# Shaping a minibinder against an archaeal nucleotidyl transferase domain

The starting design was a helical minibinder of 77 residues, which lay across strands, loops and helices of an archaeal polymerase nucleotidyl transferase domain-containing protein. All structures and effects on binding described here were computed, not measured.

Target sequence: MEIIERRKKERTRIIEEAREWVSTLGFRLTVILIGSYARGDFNLWSDVDILLVSDVFQGNPLNRLKMVNPPPGYEVIPVNTYEFLENMRKKNVLIQEASKHGIILRDDLNLAKHLKKTEEQ

Starting binder: QRFGDVDEMTDEEFAELFRELAANRERRAGSFAMRKLAFTINNHPDDFAASTDEELAEFLRLAFTRRELEELVALVN

Binder helix 2 set F32, K36 and F39 against a surface that included target D49, I77 and L94. Helices 3 and 4 covered the target helix bearing P61, L62 and L65. The following loop and helix 5 met target W45, D47 and E75. Each round altered the best design so far, the incumbent, and was judged against it.

## Helix 2 and positions outside the interface

In round 1, F39R with N43S was expected to weaken binding greatly. Binder F39 had nestled among target I77, V79, N87, N92, L94 and I95, while binder N43 hydrogen-bonded to target N87. The variant could not be placed reliably on the target. Putting a charge into a largely hydrophobic pocket was a plausible cause, although the serine may have contributed. The starting design remained the incumbent.

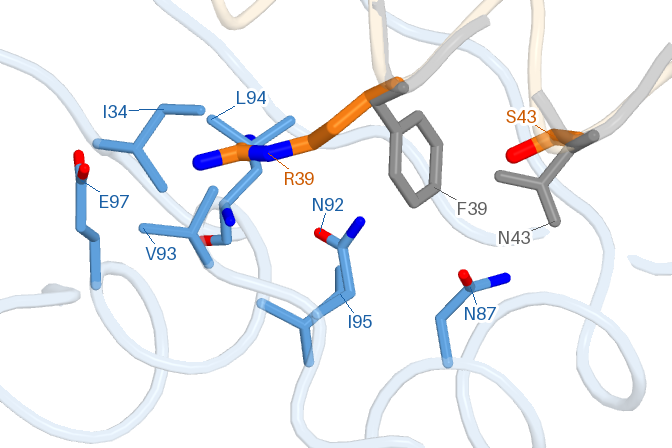
F39R and N43S are overlaid on the earlier pose near target N87, N92, L94 and I95, with old side chains gray, new ones orange and target residues blue. In every panel, a dashed line is a polar contact in that particular model; the text goes by what most predictions agree on, which may be fewer bonds.

The takeaway for R35Q with E70R, in round 2, was that predicted binding improved. Binder R35 had formed a salt bridge with target E97 but also lay near the positive target R39. Glutamine gave up both the bridge and the likely repulsion while still touching target V93, and binder T65 gained a hydrogen bond to target E75. Position 70, in helix 5, made no lasting contact in either form. Neither substitution was tested alone, and both entered the incumbent.

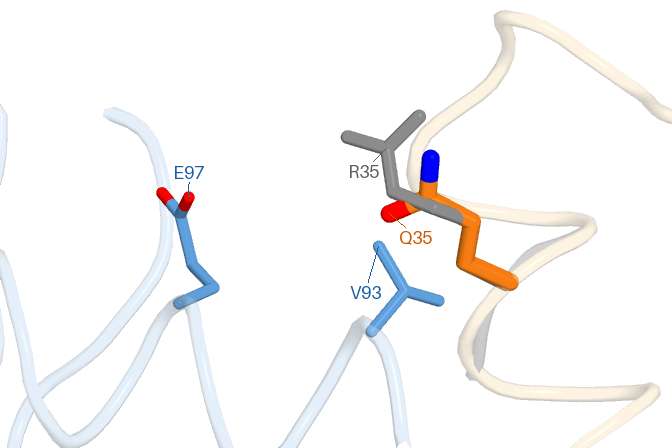
R35Q is shown beside target V93 and E97.

Round 3 tried Q35L, and the computed verdict was destabilizing for binding. Leucine touched target V93 just as glutamine had, so the contacts did not explain the loss. A polar side chain may better suit a site with charged neighbours. Glutamine stayed.

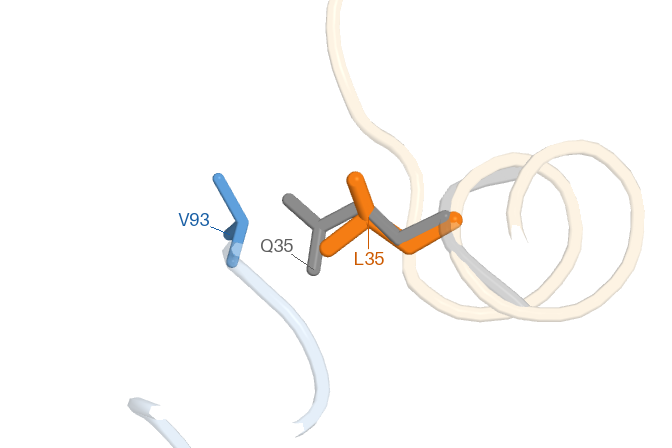
Q35L is shown beside target V93.

In round 4, V6P was predicted to leave binding about the same. Neither valine nor proline engaged the target from this binder loop, and the substitution was not kept.

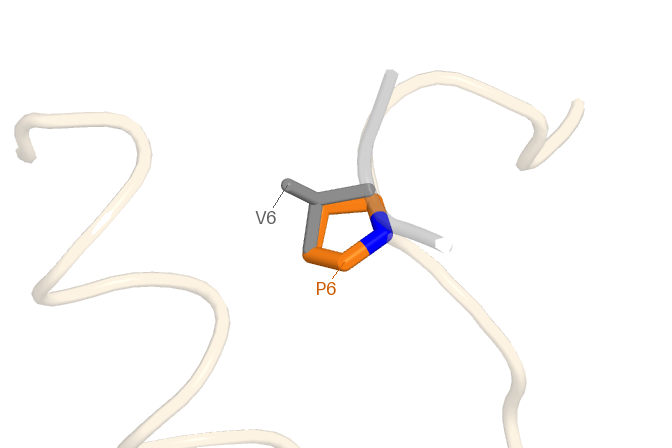
V6P is shown with no target residue near enough to draw.

## The hydrophobic contacts of helices 2 to 4 and their surroundings

For L62V, in round 5, the upshot was that modelled binding deteriorated sharply. Binder L62, in helix 4, had rested on target L65. Valine kept that contact and added target L62, but binder T65 lost a hydrogen bond to target E75. Valine branches close to the backbone and favors helices less than leucine does, so it may have disturbed the seating of this segment. Leucine was retained.

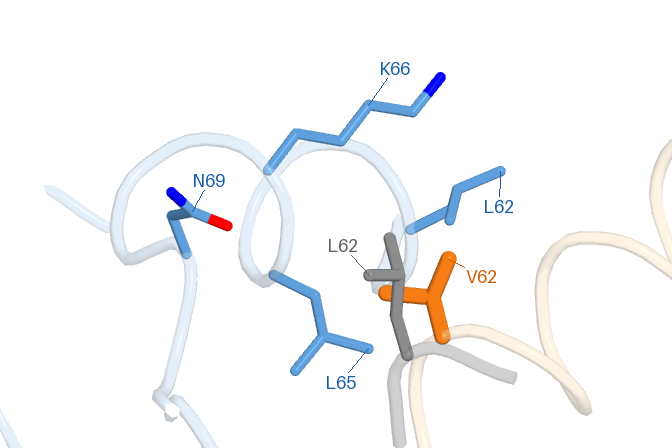
Binder L62V is shown with target L62, L65 and K66.

Round 6 combined F32N and F39M, and the predicted verdict was strongly destabilizing for binding. Binder F32 had lain against target I34, G35, D49 and L94, whereas asparagine offered only a hydrogen bond to target E75. Methionine reached just target N92 and L94 in the pocket that phenylalanine had filled. Binder K36 also lost its salt bridge to target D49, and binder T65 its hydrogen bonds to target E75. Reduced aromatic packing probably unsettled the interface, though the blame could not be divided. Both substitutions were dropped.

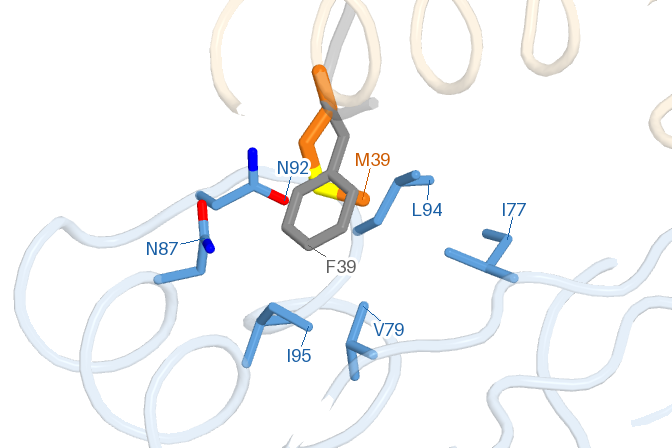
F39M is shown among target I77, V79, N92, L94 and I95.

In round 7, N43Q with F48R was expected to weaken binding greatly. Glutamine preserved the hydrogen bond to target N87. In helix 3, however, arginine gave up the contact that F48 had made with target P61, and binder D47 left that proline too. Aromatic rings stack well on proline, which made F48R the likelier culprit. The incumbent stood.

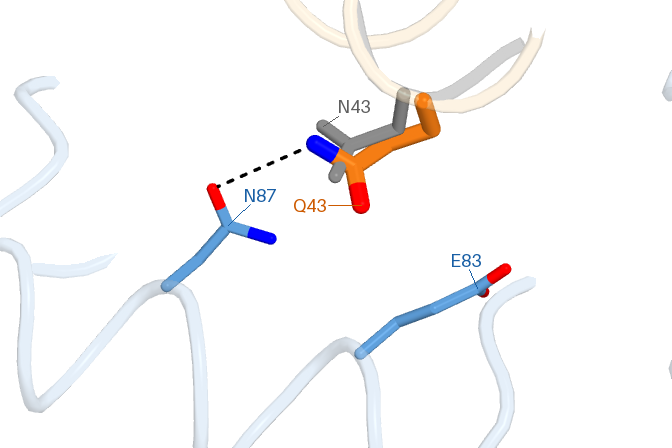
N43Q is shown near target E83 and N87.

The takeaway for F48S with R67K, in round 8, was that predicted binding fell steeply. Serine, like arginine before it, made no stable contact with target P61. In helix 5, lysine still lay against target W45 but lacked arginine's hydrogen bond to its backbone. Either loss could have mattered, and neither substitution was kept.

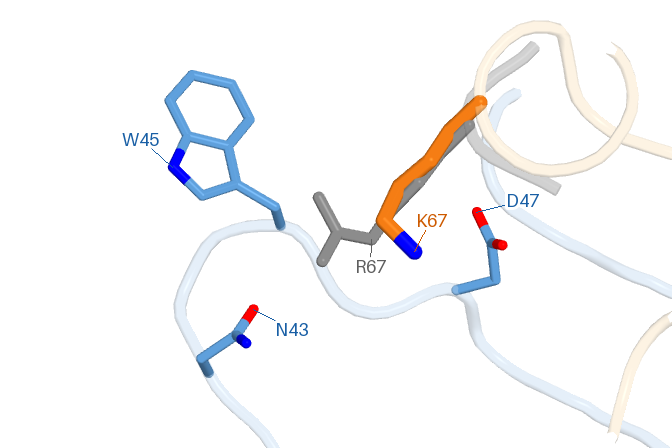
R67K is shown with target N43, W45 and D47.

Round 9 tried L62R, and the computed verdict was roughly neutral for binding. Arginine maintained the contact with target L65 and extended to target K66. Its flexible hydrocarbon stem could presumably stand in for leucine, but with no clear gain the incumbent was unchanged.

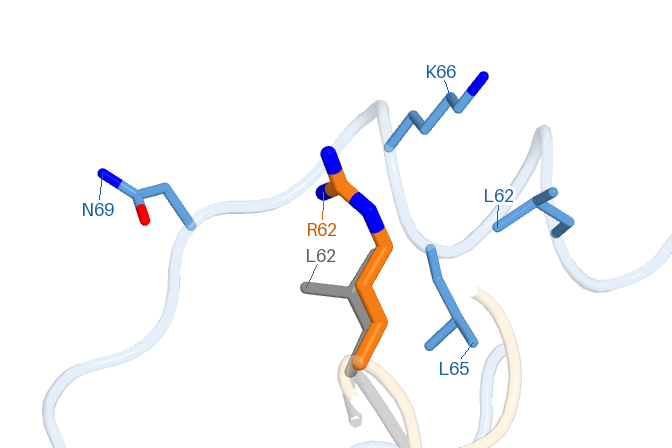
Binder L62R is shown with target L62, L65 and K66.

In round 10, L62H was predicted to weaken binding. Histidine touched target L62, L65 and K66, yet binder E55 and F59 both lost their hold on target L62. The rigid ring may have gained its contacts at its neighbours' expense. Together with valine and arginine, it suggested that this site preferred a flexible, helix-friendly side chain. Leucine stayed.

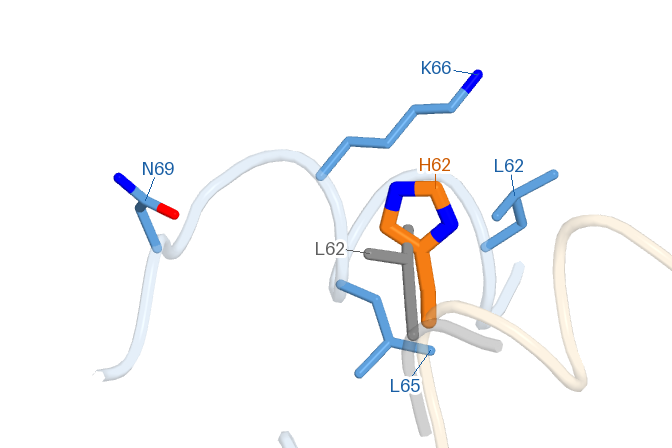
Binder L62H is shown with target L62, L65 and K66.

For Q35K with K36R, in round 11, the upshot was that modelled binding deteriorated. Lysine at 35 still touched target V93 but restored a positive charge where the starting design had carried one. Binder K36 had bridged target D49 and E75, whereas arginine paired only with E75, though it also lay against target I77 and L94. Either the added charge or the lost bridge could have been responsible, and the pair was discarded.

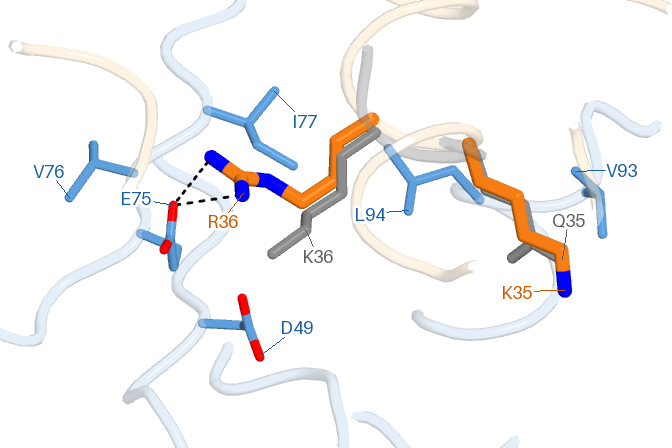
Q35K and K36R are shown with target D49, E75, I77, V93 and L94.

Round 12 tried F39W, and the predicted verdict was strongly destabilizing for binding. Tryptophan kept most of the pocket contacts and added a hydrogen bond to target N87. However, it lost target I95, and binder T65 came away from target E75. The larger ring probably shifted the binder enough to disturb that distant loop, implying a pocket closely matched to phenylalanine. F39 was retained.

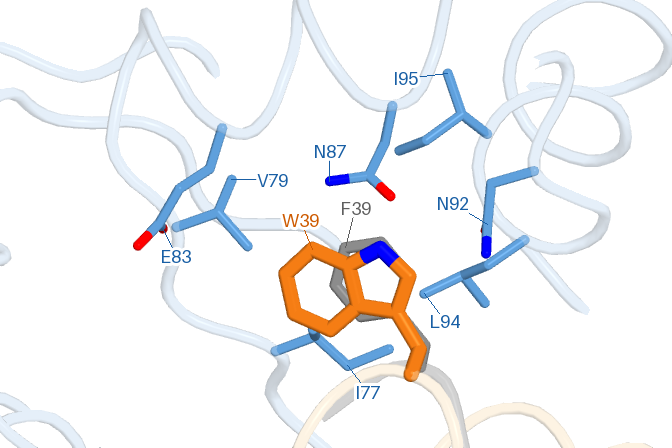
F39W is shown among target I77, V79, N87, L94 and I95.

In round 13, E58W with R67V was expected to weaken binding greatly. Tryptophan in helix 4 lay on target L62 and K66 but could not replace glutamate's salt bridge to that lysine. Valine only grazed target W45 and D47, and the hydrogen bond to the W45 backbone disappeared. Each substitution removed a polar interaction, which plausibly explained the joint result. Neither was carried forward.

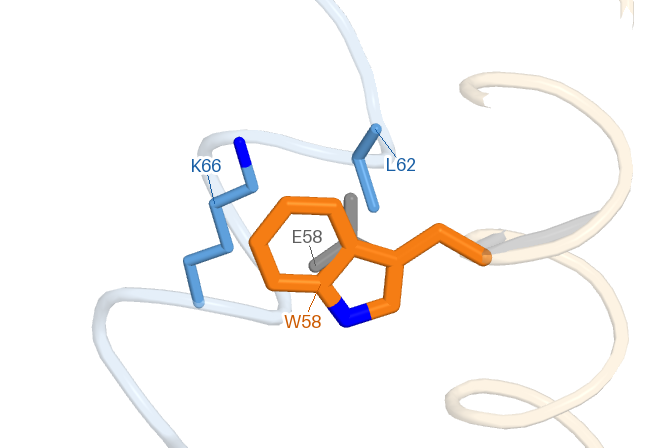
E58W is shown beside target L62 and K66.

The takeaway for D11P with F32Y, in round 14, was that predicted binding declined. Tyrosine preserved the packing of phenylalanine and added a hydrogen bond to the backbone of target G35. Binder position 11 did not engage the target, although proline might have altered helix 1. The contacts offered no clear cause, and the incumbent stood.

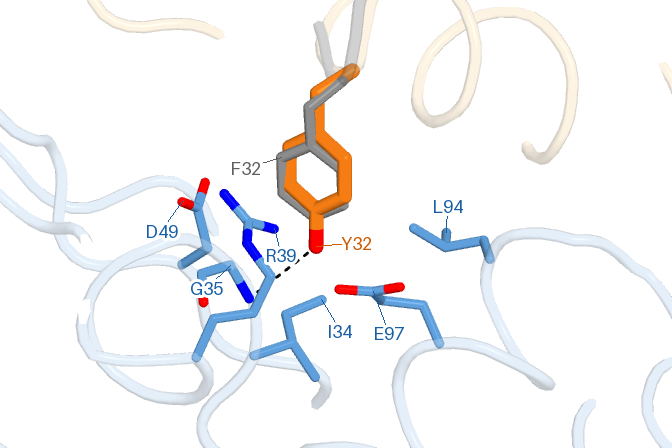
F32Y is shown with target I34, G35, D49 and L94.

## The periphery, the acidic patch and the G35 loop of the target

Round 15 combined Q1S and R28F, and the computed verdict was stabilizing for binding. Neither the binder's N-terminal residue nor position 28 in helix 1 touched the target consistently, before or after. The contacts therefore left the gain unexplained, and both substitutions joined the incumbent.

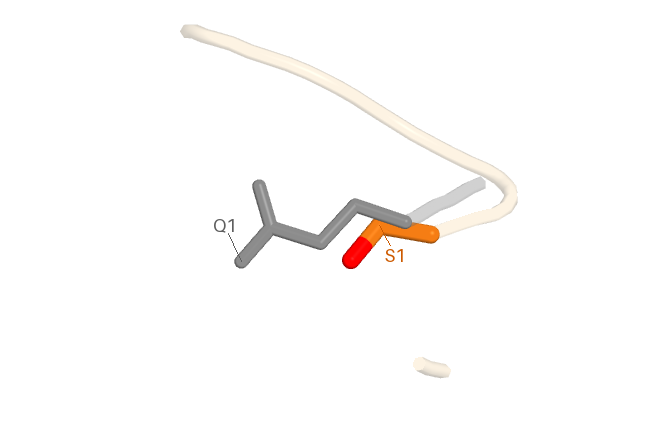
Q1S is shown with no target residue near enough to draw.

In round 16, E68S was predicted to strengthen binding. Binder E68, in helix 5, had held a negative charge close to target D47, D49 and E75. Serine removed that charge and hydrogen-bonded to target D47 and E75. The small hydroxyl side chain apparently turned a repulsive contact into a favorable one, and this variant became the incumbent.

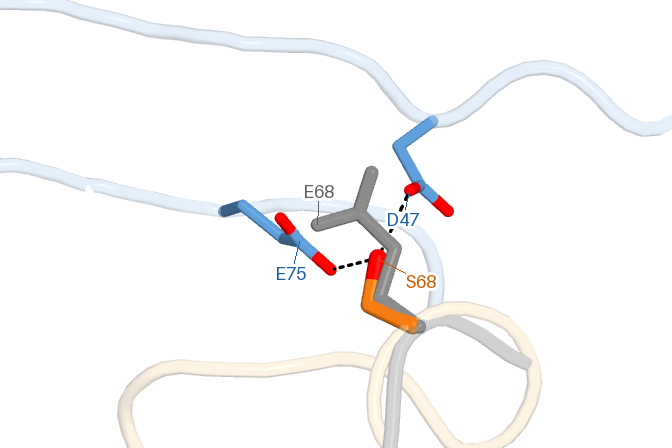
E68S is shown with target D47 and E75.

For F32Y alone, in round 17, the upshot was that modelled binding held about steady. Tyrosine again hydrogen-bonded to the backbone of target G35, but this time it lost contact with target I34 and D49, perhaps an even trade. This cast suspicion on D11P in round 14, although the incumbent had changed in between. Phenylalanine stayed.

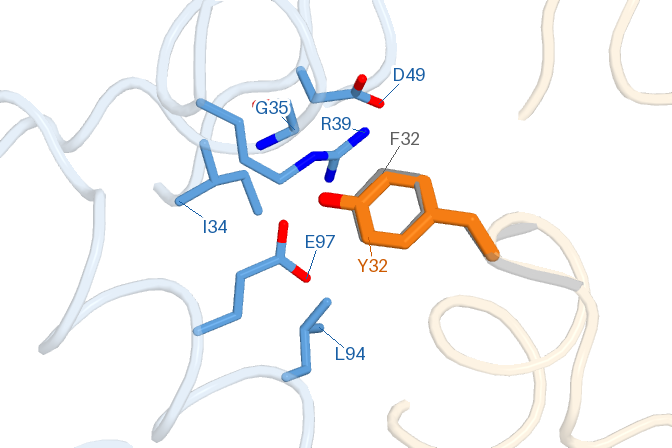
F32Y is shown near target I34, G35, D49 and L94.

## The interface as a whole

The best design came from round 16 and carried Q1S, R28F, R35Q, E68S and E70R. It was predicted to bind far better than the starting design, with a confidently modelled interface.

Final binder: SRFGDVDEMTDEEFAELFRELAANRERFAGSFAMQKLAFTINNHPDDFAASTDEELAEFLRLAFTRRSLRELVALVN

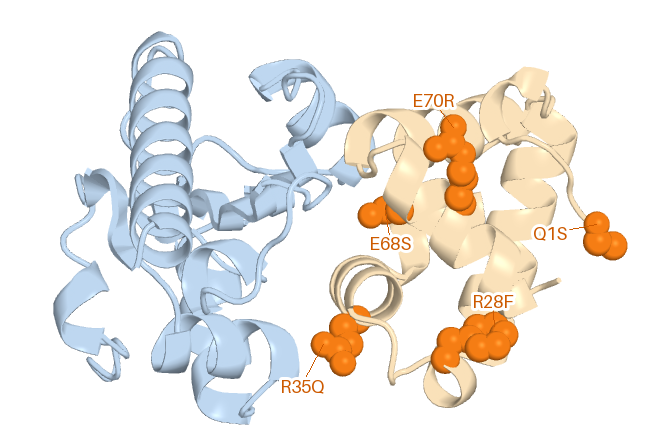
The final complex is shown with the target pale blue, the binder pale orange and the side chains that differ from the start as orange spheres.

The predictions favored an interface built on aromatic side chains: phenylalanine at binder position 39 for the pocket around target I77 and L94, phenylalanine or tyrosine at 32, and probably phenylalanine at 48 against target P61. At binder position 62, leucine or arginine suited target L65, whereas valine and histidine did not.

Around these anchors, the predictions favored polar groups matched to the local charge. The clearest case was a small, neutral hydrogen-bond donor at binder position 68, facing the target's acidic patch. Glutamine was preferred to leucine at 35, and paired substitutions suggested, less firmly, avoiding a positive charge there and keeping binder K36, E58 and R67. The changes to avoid were resizing F39, leaving an acidic side chain at 68, and adding local contacts at the cost of the hydrogen bonds between binder T65 and target E75.